The target is a GST N-terminal domain-containing protein from Actinomycetota: MPKVVLYHAQGCHLCEKARAVLLETGQPFDEVDIAGDPQLEAAYREWLPVVEIDGERAFVYFVDPAAFRRKIAAQS

The starting binder is an antibody Fv: VH: QVQLVQSGAEVKKPGASVKVSCKAFGYSITRFIIHWVRQAPGQGLEWVGWILGDNGDTNYAQKFQGRVTMTRDTSISTAYMELSRLRSDDTAVYYCARLANLFSDLNIWGQGTMVTVSS VL: DIQMTQSPSSVSASVGDRVTIACRASESIYDYLNWYQQRPGKAPQLLIYAASKLASGVPSRFSGSGSGTDFTLTINSLQPEDFATYYCQQNDNEPLTFGGGTKLEIK

Predicted complex (target, then binder):
């Protein structure tokens, strides 16, 4: 089972688009709001949204649904 | 501080390939997305695609699918764009860039690489 | 693809003038809009990001406004170094697209 994490922040339209893509695929995922955490801010803020799969950075800014499904299929 | 320095001008014949390099100084390329943008003489700007510096994932504009390959070598902090099956309308200045987004005004362009395609 | 339409394609103005440049997106890009200045023979330079935020080191005579589909770059009190070509660029959706440019010339 691949572990999918969406890193996001308030006021991020691209984060909302990424979330919608992930929801449409039906793949379970966790969300992490980076706001107010200095380490998360430093690591993720300028890349948002960030999708990690099994702890590896898989997508930034834009999530292509077909590419996401391929990455998930390759890991299951 | 942070600079992107590109390889020199190239003159190519139709059907050939060109590979442009883009070396990052003062910042590791693993820390940003490298965009490639071209500008034909006297014309506007056209996005070619991008490569993610940390894992090498790419996304190309559909116009260039099948003809462009973007790579990077993290050990020398350098990104590459190779364009194959060149034609005269590929004549342009090719830029590598880090572009600003909603959250960051960090915007750095290379000096550009003129690629001329002529017989 | 999101089409970005700039107007006018060129404008003549004098030092001290106020100039506005328009950019229209073919669909909503929210505030994912950058403005660039390009001097001849040089790479583009960022002026405005997120539709209205002034980039670091850019003079306050530059401002951006708008959201959704209609955006404006305003230059108050033109200076000699402002005569250049200006581009808008959306980064809401791939492919990233630029406006056709507006050439600002000295009158």
């Amino acid at each position: 089972m691949p572990k999918v994490v969406l890193y996001h922040a308030q006021g991020c339209h691209l984060c909302e688009k990424a979330r919608a893509v992930l929801l449409e695929t039906g793949q379970p995922f966790d969300e992490v709001d980076i706001a107010g955490d200095p380490q998360l801010e430093a690591a993720y803020r300028e890349w948002l949204p960030v999708v990690e799969i099994d702890g590896e950075r898989a997508f930034v800014y834009f999530v292509d649904p077909a590419a996401f499904r391929r990455k998930i299929a390759a890991q299951s | 501080q942070v600079q992107l320095v590109q390889s020199g001008a190239e003159v190519k014949k139709p059907g050939a390939s060109v590979k442009v390099s883009c070396k990052a100084f003062g910042y590791s390329i693993t820390r940003f997305i490298i965009h490639w943008v071209r500008q034909a003489p006297g014309q506007g700007l056209e996005w070619v695609g991008w490569i993610l510096g940390d894992n090498g994932d790419t996304n190309y504009a559909q116009k260039f699918q099948g003809r462009v390959t973007m790579t990077r070598d993290t050990s020398i902090s350098t990104a590459y764009m190779e364009l194959s099956r060149l034609r005269s309308d590929d004549t342009a200045v090719y830029y590598c860039a880090r572009l600003a987004n909603l959250f960051s005004d960090l915007n750095i362009w290379g000096q550009g690489t003129m690629v001329t395609v002529s017989s | 693809d999101i089409q970005m339409t700039q107007s006018p394609s060129s404008v003549s103005a004098s030092v001290g003038d106020r100039v506005t440049i328009a950019c229209r997106a073919s669909e909503s890009i929210y505030d994912y809009l950058n403005w660039y200045q390009q001097r001849p023979g040089k790479a583009p330079q960022l002026l405005i990001y997120a539709a209205s935020k002034l980039a670091s080191g850019v003079p306050s005579r530059f401002s951006g406004s708008g959201s959704g589909t209609d955006f404006t770059l305003t230059i108050n009190s033109l200076q000699p170094e402002d005569f250049a070509t200006y581009y808008c660029q959306q980064n809401d959706n791939e492919p990233l697209t630029f406006g056709g440019g507006t050439k600002l010339e000295i009158k």

Binder residues are marked HC (heavy chain) or LC (light chain) and numbered sequentially along each chain; unmarked residues are the target's. All structures and binding effects here are computed, not measured.

The HC meets Cys12, the stretches from Arg45 to Leu48 and Arg57 to Tyr61, and Lys71. The LC faces the helical residues His13, Leu14 and Lys17, and Phe62 in a loop. Each candidate is made from, and compared with, the parent sequence, meaning the best design so far.

Q: HC Phe103 in CDR-H3 rests against Cys12, Arg45 and Leu48, while LC Asp92 in CDR-L3 forms a salt bridge and a backbone hydrogen bond with Lys17. Would HC F103L plus LC D92I tighten or loosen the grip?

A: Loosen it, the prediction says. No reliable pose emerges, and neither substitution can be blamed alone.

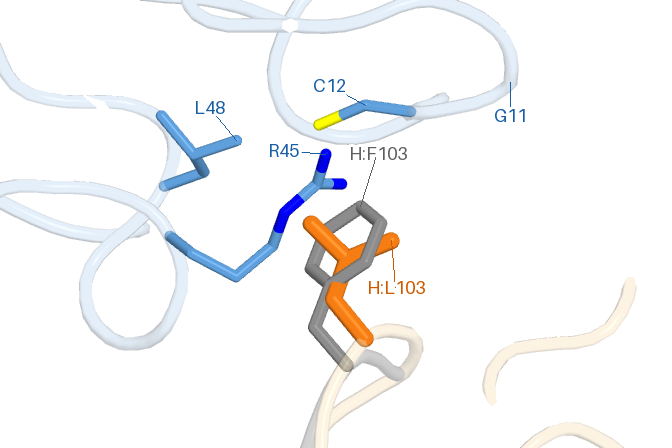
HC F103L near Cys12, Arg45 and Leu48, with the old side chain gray, the new one orange and target residues blue. Each close-up shows one of several predicted models, with close polar atoms joined by dashes; the text goes by what most predictions agree on, which may be fewer bonds.

Q: What is the verdict on LC D92Y alone, which removes the charge paired with Lys17: help, hindrance or neither?

A: A predicted help, and this becomes the parent sequence. LC Tyr92 keeps the backbone hydrogen bond and lies against His13, Leu14 and Lys17. LC Asn93 gains a hydrogen bond to Lys17, while HC Tyr27 loses its bond to Glu46. Covering the helix with a ring seems worth more than the salt bridge.

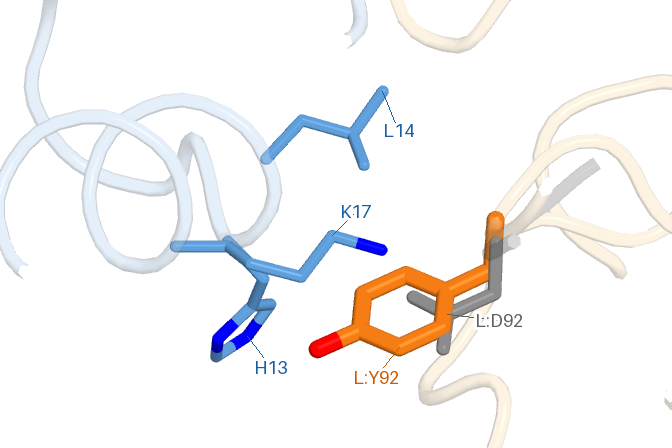
LC D92Y beside His13, Leu14 and Lys17.

Q: How does LC Y92N, replacing that ring on the helix with a small amide, affect affinity?

A: Predicted affinity decreases. LC Asn92 retains only the backbone bond to Lys17, suggesting that the ring's packing matters. Elsewhere, HC Leu52 settles against Trp47 and HC Trp50 loses contact with Tyr61.

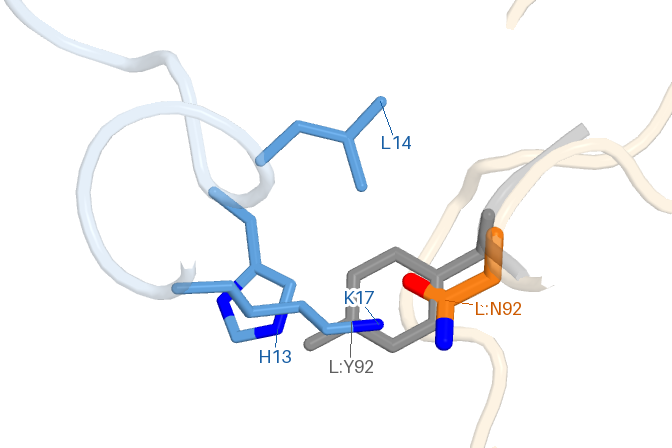
LC Y92N beside His13, Leu14 and Lys17.

Q: LC Tyr92 covers the helix, and LC Asn93 hydrogen-bonds to Lys17. Does LC Y92M with LC N93M improve binding, or is it a liability?

A: It is a large predicted liability. The binder cannot be placed with confidence. Losing both the ring and its polar neighbor may be responsible, but their shares are unclear.

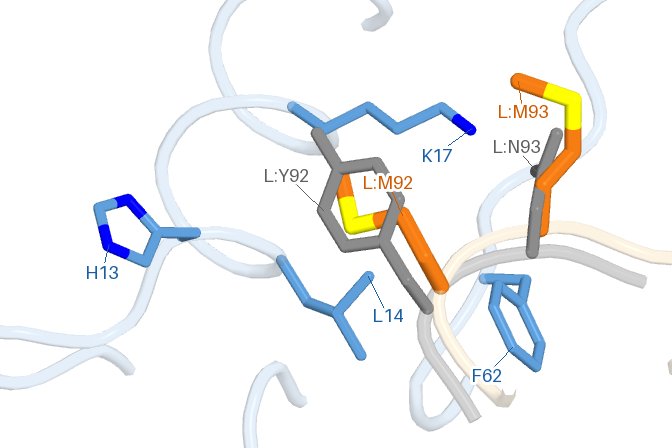
LC Y92M and LC N93M with His13, Leu14, Lys17 and Phe62.

Q: LC Tyr30 in CDR-L1 leans on His13. Is LC Y30I a downgrade from the parent sequence?

A: Yes, a steep computed downgrade. There is no dependable pose to inspect, though a branched aliphatic side chain may fit histidine less well than a broad ring does.

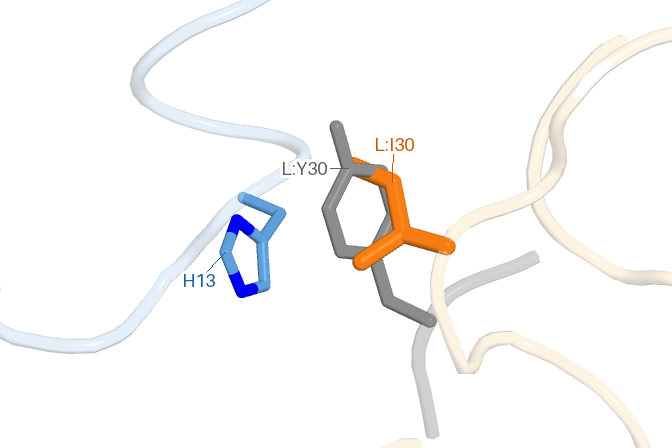
LC Y30I next to His13.

Q: Would LC Y92E, putting an acid where the ring meets His13, Leu14 and Lys17, tighten or loosen the grip?

A: Loosen it, as modelled. LC Glu92 touches and hydrogen-bonds to His13, keeps the backbone bond and forms a salt bridge with Lys17. However, it misses Leu14, and HC Trp50 leaves Tyr61. Polar contacts apparently cannot replace the lost packing.

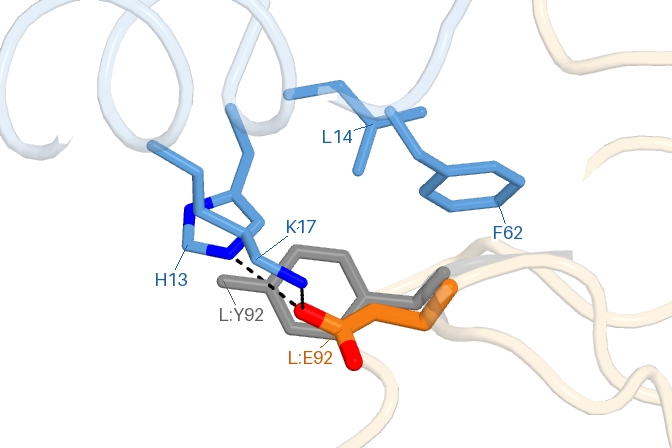
LC Y92E with His13, Leu14, Lys17 and Phe62.

Q: HC Trp50 in CDR-H2 sits against Tyr61 and Phe62. Is HC W50M a help, a hindrance or neither?

A: Neither, really, by prediction, so the parent sequence stays. HC Met50 contacts only Phe62, which suggests that reaching Tyr61 from here adds little.

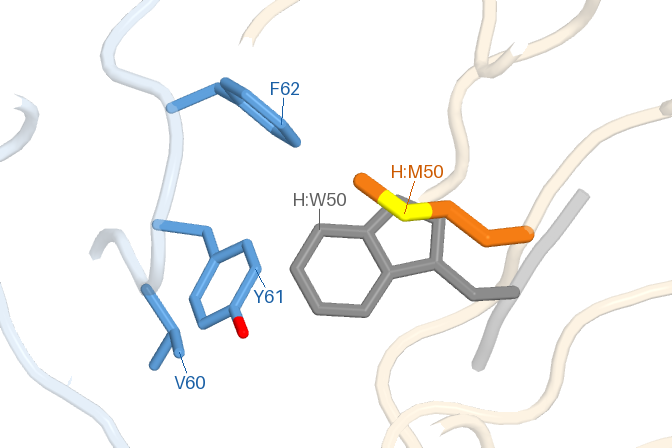
HC W50M near Val60, Tyr61 and Phe62.

Q: LC Tyr30 touches His13, and LC Tyr92 spans His13, Leu14 and Lys17. What do LC Y30H and LC Y92L together do to affinity?

A: Computed affinity decreases. LC His30 still meets His13, but LC Leu92 touches only Leu14 and lacks the backbone bond. Reduced coverage of the helix is a plausible cause, although either substitution could contribute.

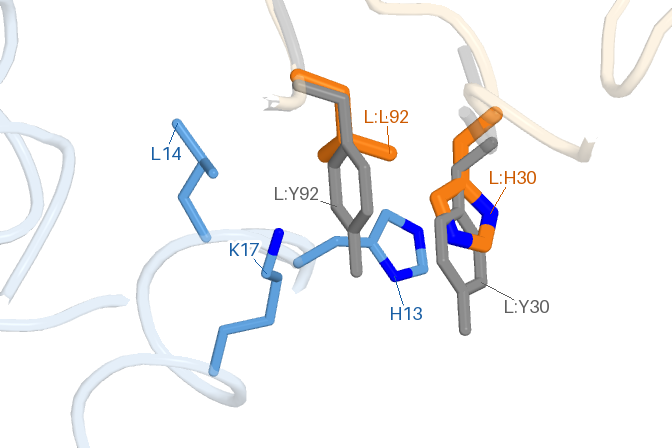
LC Y92L and LC Y30H beside His13, Leu14 and Lys17.

Q: LC Tyr32 in CDR-L1 presses against His13 and Leu14 and hydrogen-bonds to their backbone. Does LC Y32Q improve binding, or is it a liability?

A: Neither; it is predicted to be neutral and is not kept. LC Gln32 retains only the Leu14 contact, and LC Tyr92 loses touch with His13. The hydrogen bonds appear dispensable here.

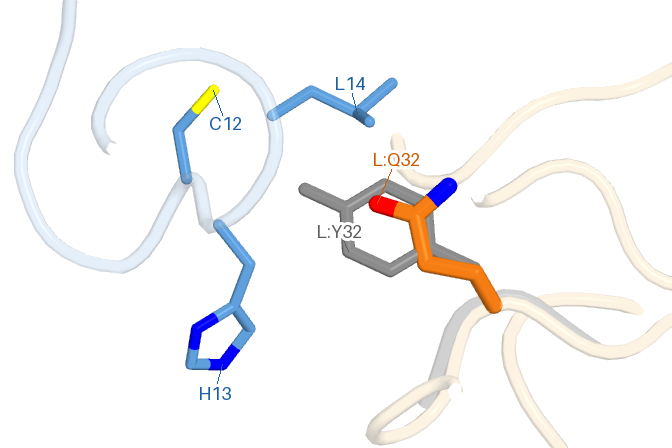
LC Y32Q near Cys12, His13 and Leu14.

Q: Should LC Y32A, which trims that same tyrosine on His13 and Leu14 to a methyl group, be considered a downgrade?

A: Yes, a predicted downgrade. LC Ala32 makes no lasting contact, and LC Tyr92 again leaves His13. Comparison with glutamine points to Leu14 packing as the important loss.

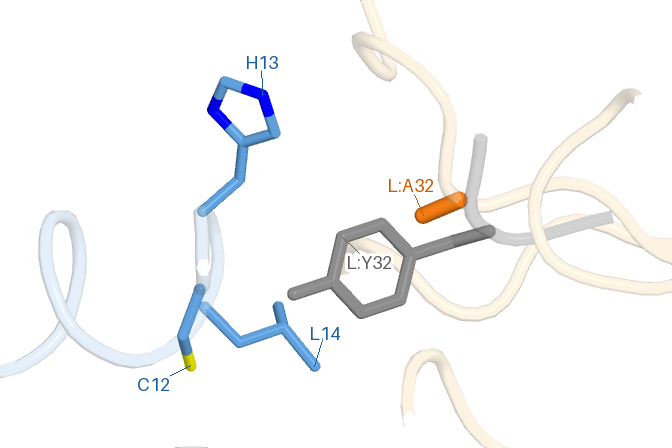
LC Y32A near Cys12, His13 and Leu14.

Q: HC Thr30 in CDR-H1 has no stable target contact, whereas LC Tyr32 holds His13 and Leu14. Would HC T30V plus LC Y32H tighten or loosen the grip?

A: Likely neither, by prediction, and the parent sequence stands. HC Val30 stays off the target. LC His32 keeps the Leu14 contact while LC Tyr92 loses His13, echoing the glutamine candidate.

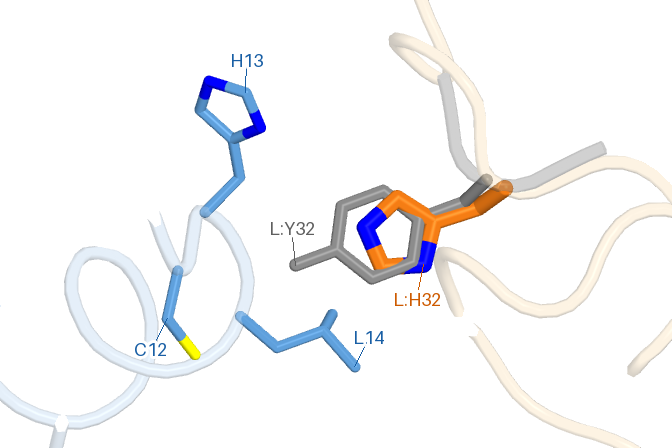
LC Y32H near Cys12, His13 and Leu14.

Q: HC Leu52 in CDR-H2 now only grazes Trp47 and Val60, and HC Leu102 in CDR-H3 brushes Gly11. What is the verdict on HC L52Q with HC L102R?

A: A large predicted help, and both enter the parent sequence. HC Gln52 lightly touches Arg57, Ala58 and Val60, and HC Arg102 has no steady partner, so the contacts do not explain the gain. Polar side chains may suit these peripheral positions, but neither substitution can take the credit alone.

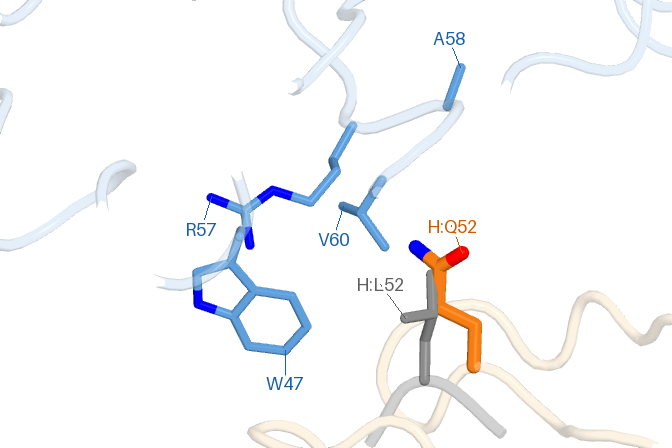
HC L52Q among Trp47, Arg57, Ala58 and Val60.

Q: LC Tyr30 rests on His13, and LC Leu96 in CDR-L3 on Phe62. How does affinity respond to LC Y30Q with LC L96W?

A: Predicted affinity falls sharply, with no trustworthy pose. Lost ring packing at His13, crowding at Phe62, or both could be responsible.

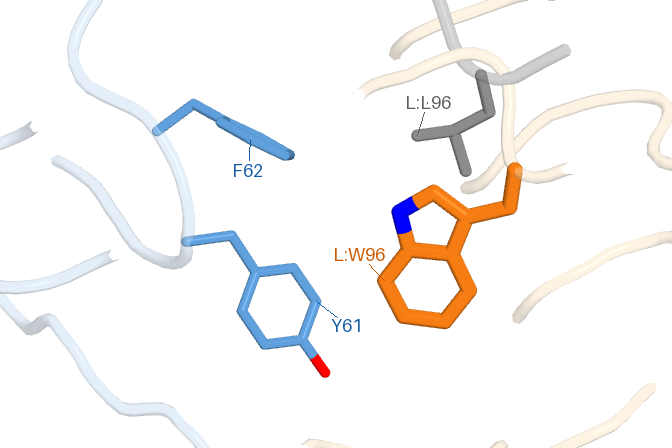
LC L96W beside Tyr61 and Phe62.

Q: HC Arg31 in CDR-H1 skims Trp47, and LC Tyr32 packs and hydrogen-bonds at His13 and Leu14. Does HC R31M with LC Y32F improve binding, or is it a liability?

A: It is a severe modelled liability, and the pose is uncertain. Phenylalanine lacks the hydroxyl, but glutamine and histidine give up the same hydrogen bonds without evident cost. The cause may therefore involve HC R31M or the combination.

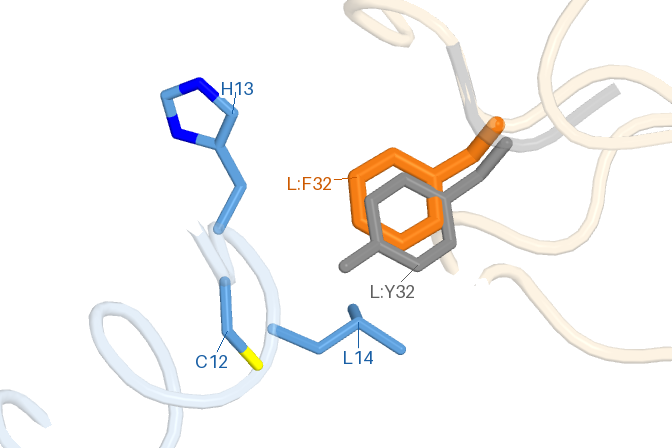
LC Y32F near Cys12, His13 and Leu14.

Q: Is LC Y32T, placing a short polar side chain where tyrosine meets His13 and Leu14, a downgrade?

A: Yes, a computed downgrade. LC Thr32 has no persistent contact. LC Tyr92 loses its packing on His13 and HC Asn101 its packing on Tyr61, although HC Arg102 gains a hydrogen bond to the Gly11 backbone. Like alanine, threonine is probably too short to reach Leu14.

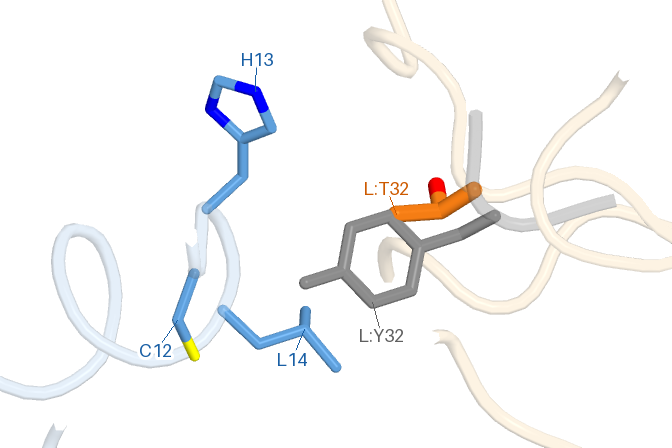
LC Y32T near Cys12, His13 and Leu14.

Q: Would HC W50I, removing the indole that lies against Tyr61 and Phe62, tighten or loosen the grip?

A: Neither is expected, and it is not carried forward. HC Ile50 makes no steady contact, reinforcing the inference that packing from this position contributes little.

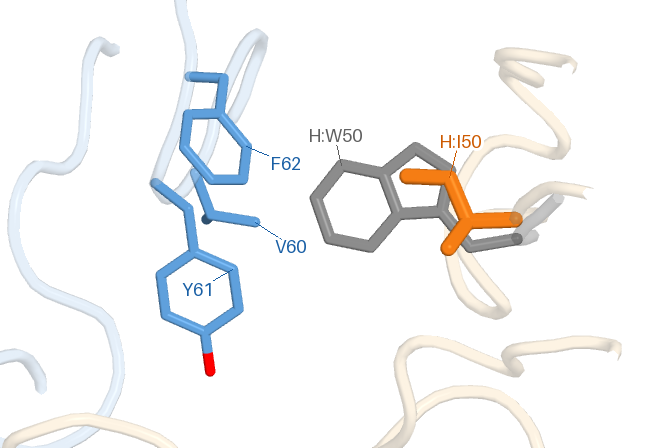
HC W50I near Val60, Tyr61 and Phe62.

Q: LC Leu96 nestles against Phe62. Is LC L96F a help, a hindrance or neither?

A: A major predicted hindrance. LC Phe96 still touches Phe62, so the contacts alone do not explain it. The larger, more rigid ring may fit poorly in a space that suits leucine.

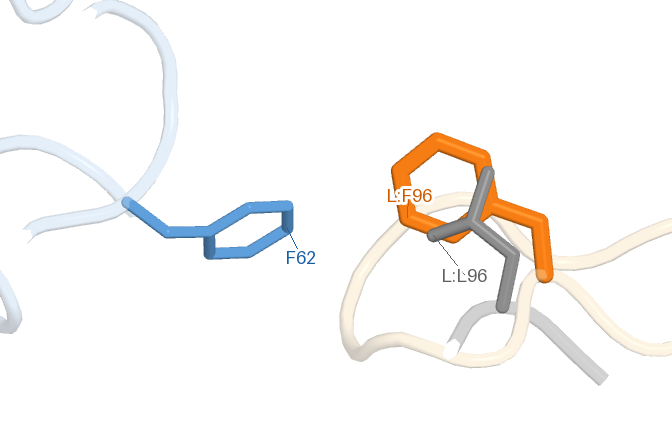
LC L96F next to Phe62.

Q: HC Leu106 in CDR-H3 has no regular contact with the target. What effect does HC L106K have on affinity?

A: Predicted affinity increases, and the substitution is kept. HC Lys106 forms a salt bridge with Glu46, which also pairs with HC Arg98. A long, positive side chain probably helps by engaging an acid that leucine cannot use.

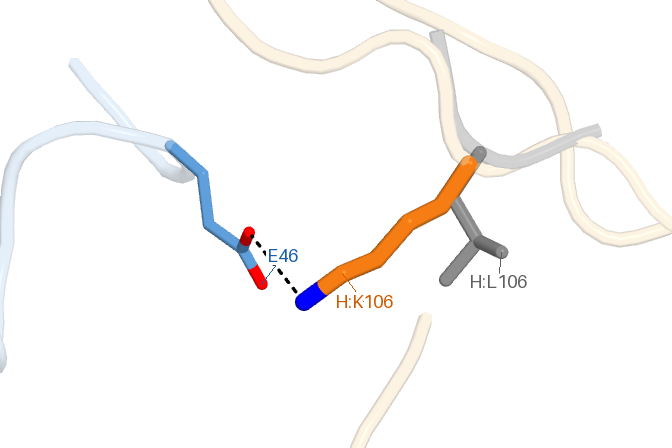
HC L106K next to Glu46.

The best design overall carries LC D92Y, HC L52Q, HC L102R and HC L106K. It has a confidently modelled interface and is predicted to bind far better than the start.

Its sequence is: VH: QVQLVQSGAEVKKPGASVKVSCKAFGYSITRFIIHWVRQAPGQGLEWVGWIQGDNGDTNYAQKFQGRVTMTRDTSISTAYMELSRLRSDDTAVYYCARLANRFSDKNIWGQGTMVTVSS VL: DIQMTQSPSSVSASVGDRVTIACRASESIYDYLNWYQQRPGKAPQLLIYAASKLASGVPSRFSGSGSGTDFTLTINSLQPEDFATYYCQQNYNEPLTFGGGTKLEIK

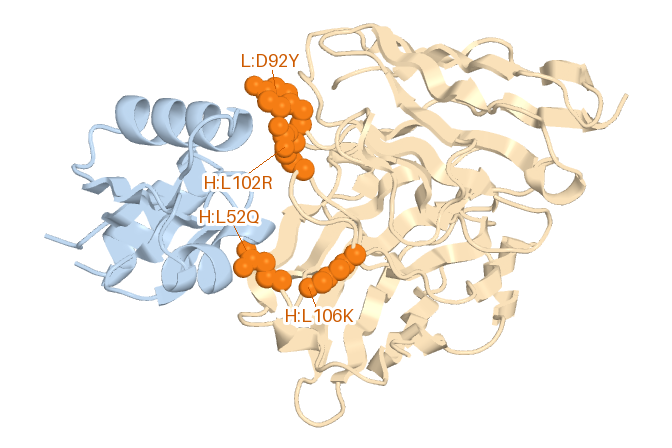
The whole final complex, with the target pale blue, the binder pale orange and side chains that differ from the start as orange spheres.

On the helix bearing His13, Leu14 and Lys17, the predictions favor broad aromatic coverage from LC Tyr30 and LC Tyr92, with LC Asn93 hydrogen-bonding alongside. LC position 32 appears to need enough reach for Leu14, which tyrosine, glutamine and histidine provide. At Phe62 they favor LC Leu96, and at Glu46 positive charge, with HC Lys106 joining HC Arg98. The polar HC Gln52 and HC Arg102 are favored as a pair, while HC position 50 tolerates methionine or isoleucine.

The modelled interface also includes packing by HC Ile33, HC Phe103 and LC Glu94, hydrogen bonds from HC Asn55 and HC Asn101, and a salt bridge from HC Asp57 to Lys71, though none of these residues is varied alone. The predictions argue against giving up the tyrosines at LC positions 30 and 92, placing short side chains at LC position 32, and putting bulky aromatics at LC position 96.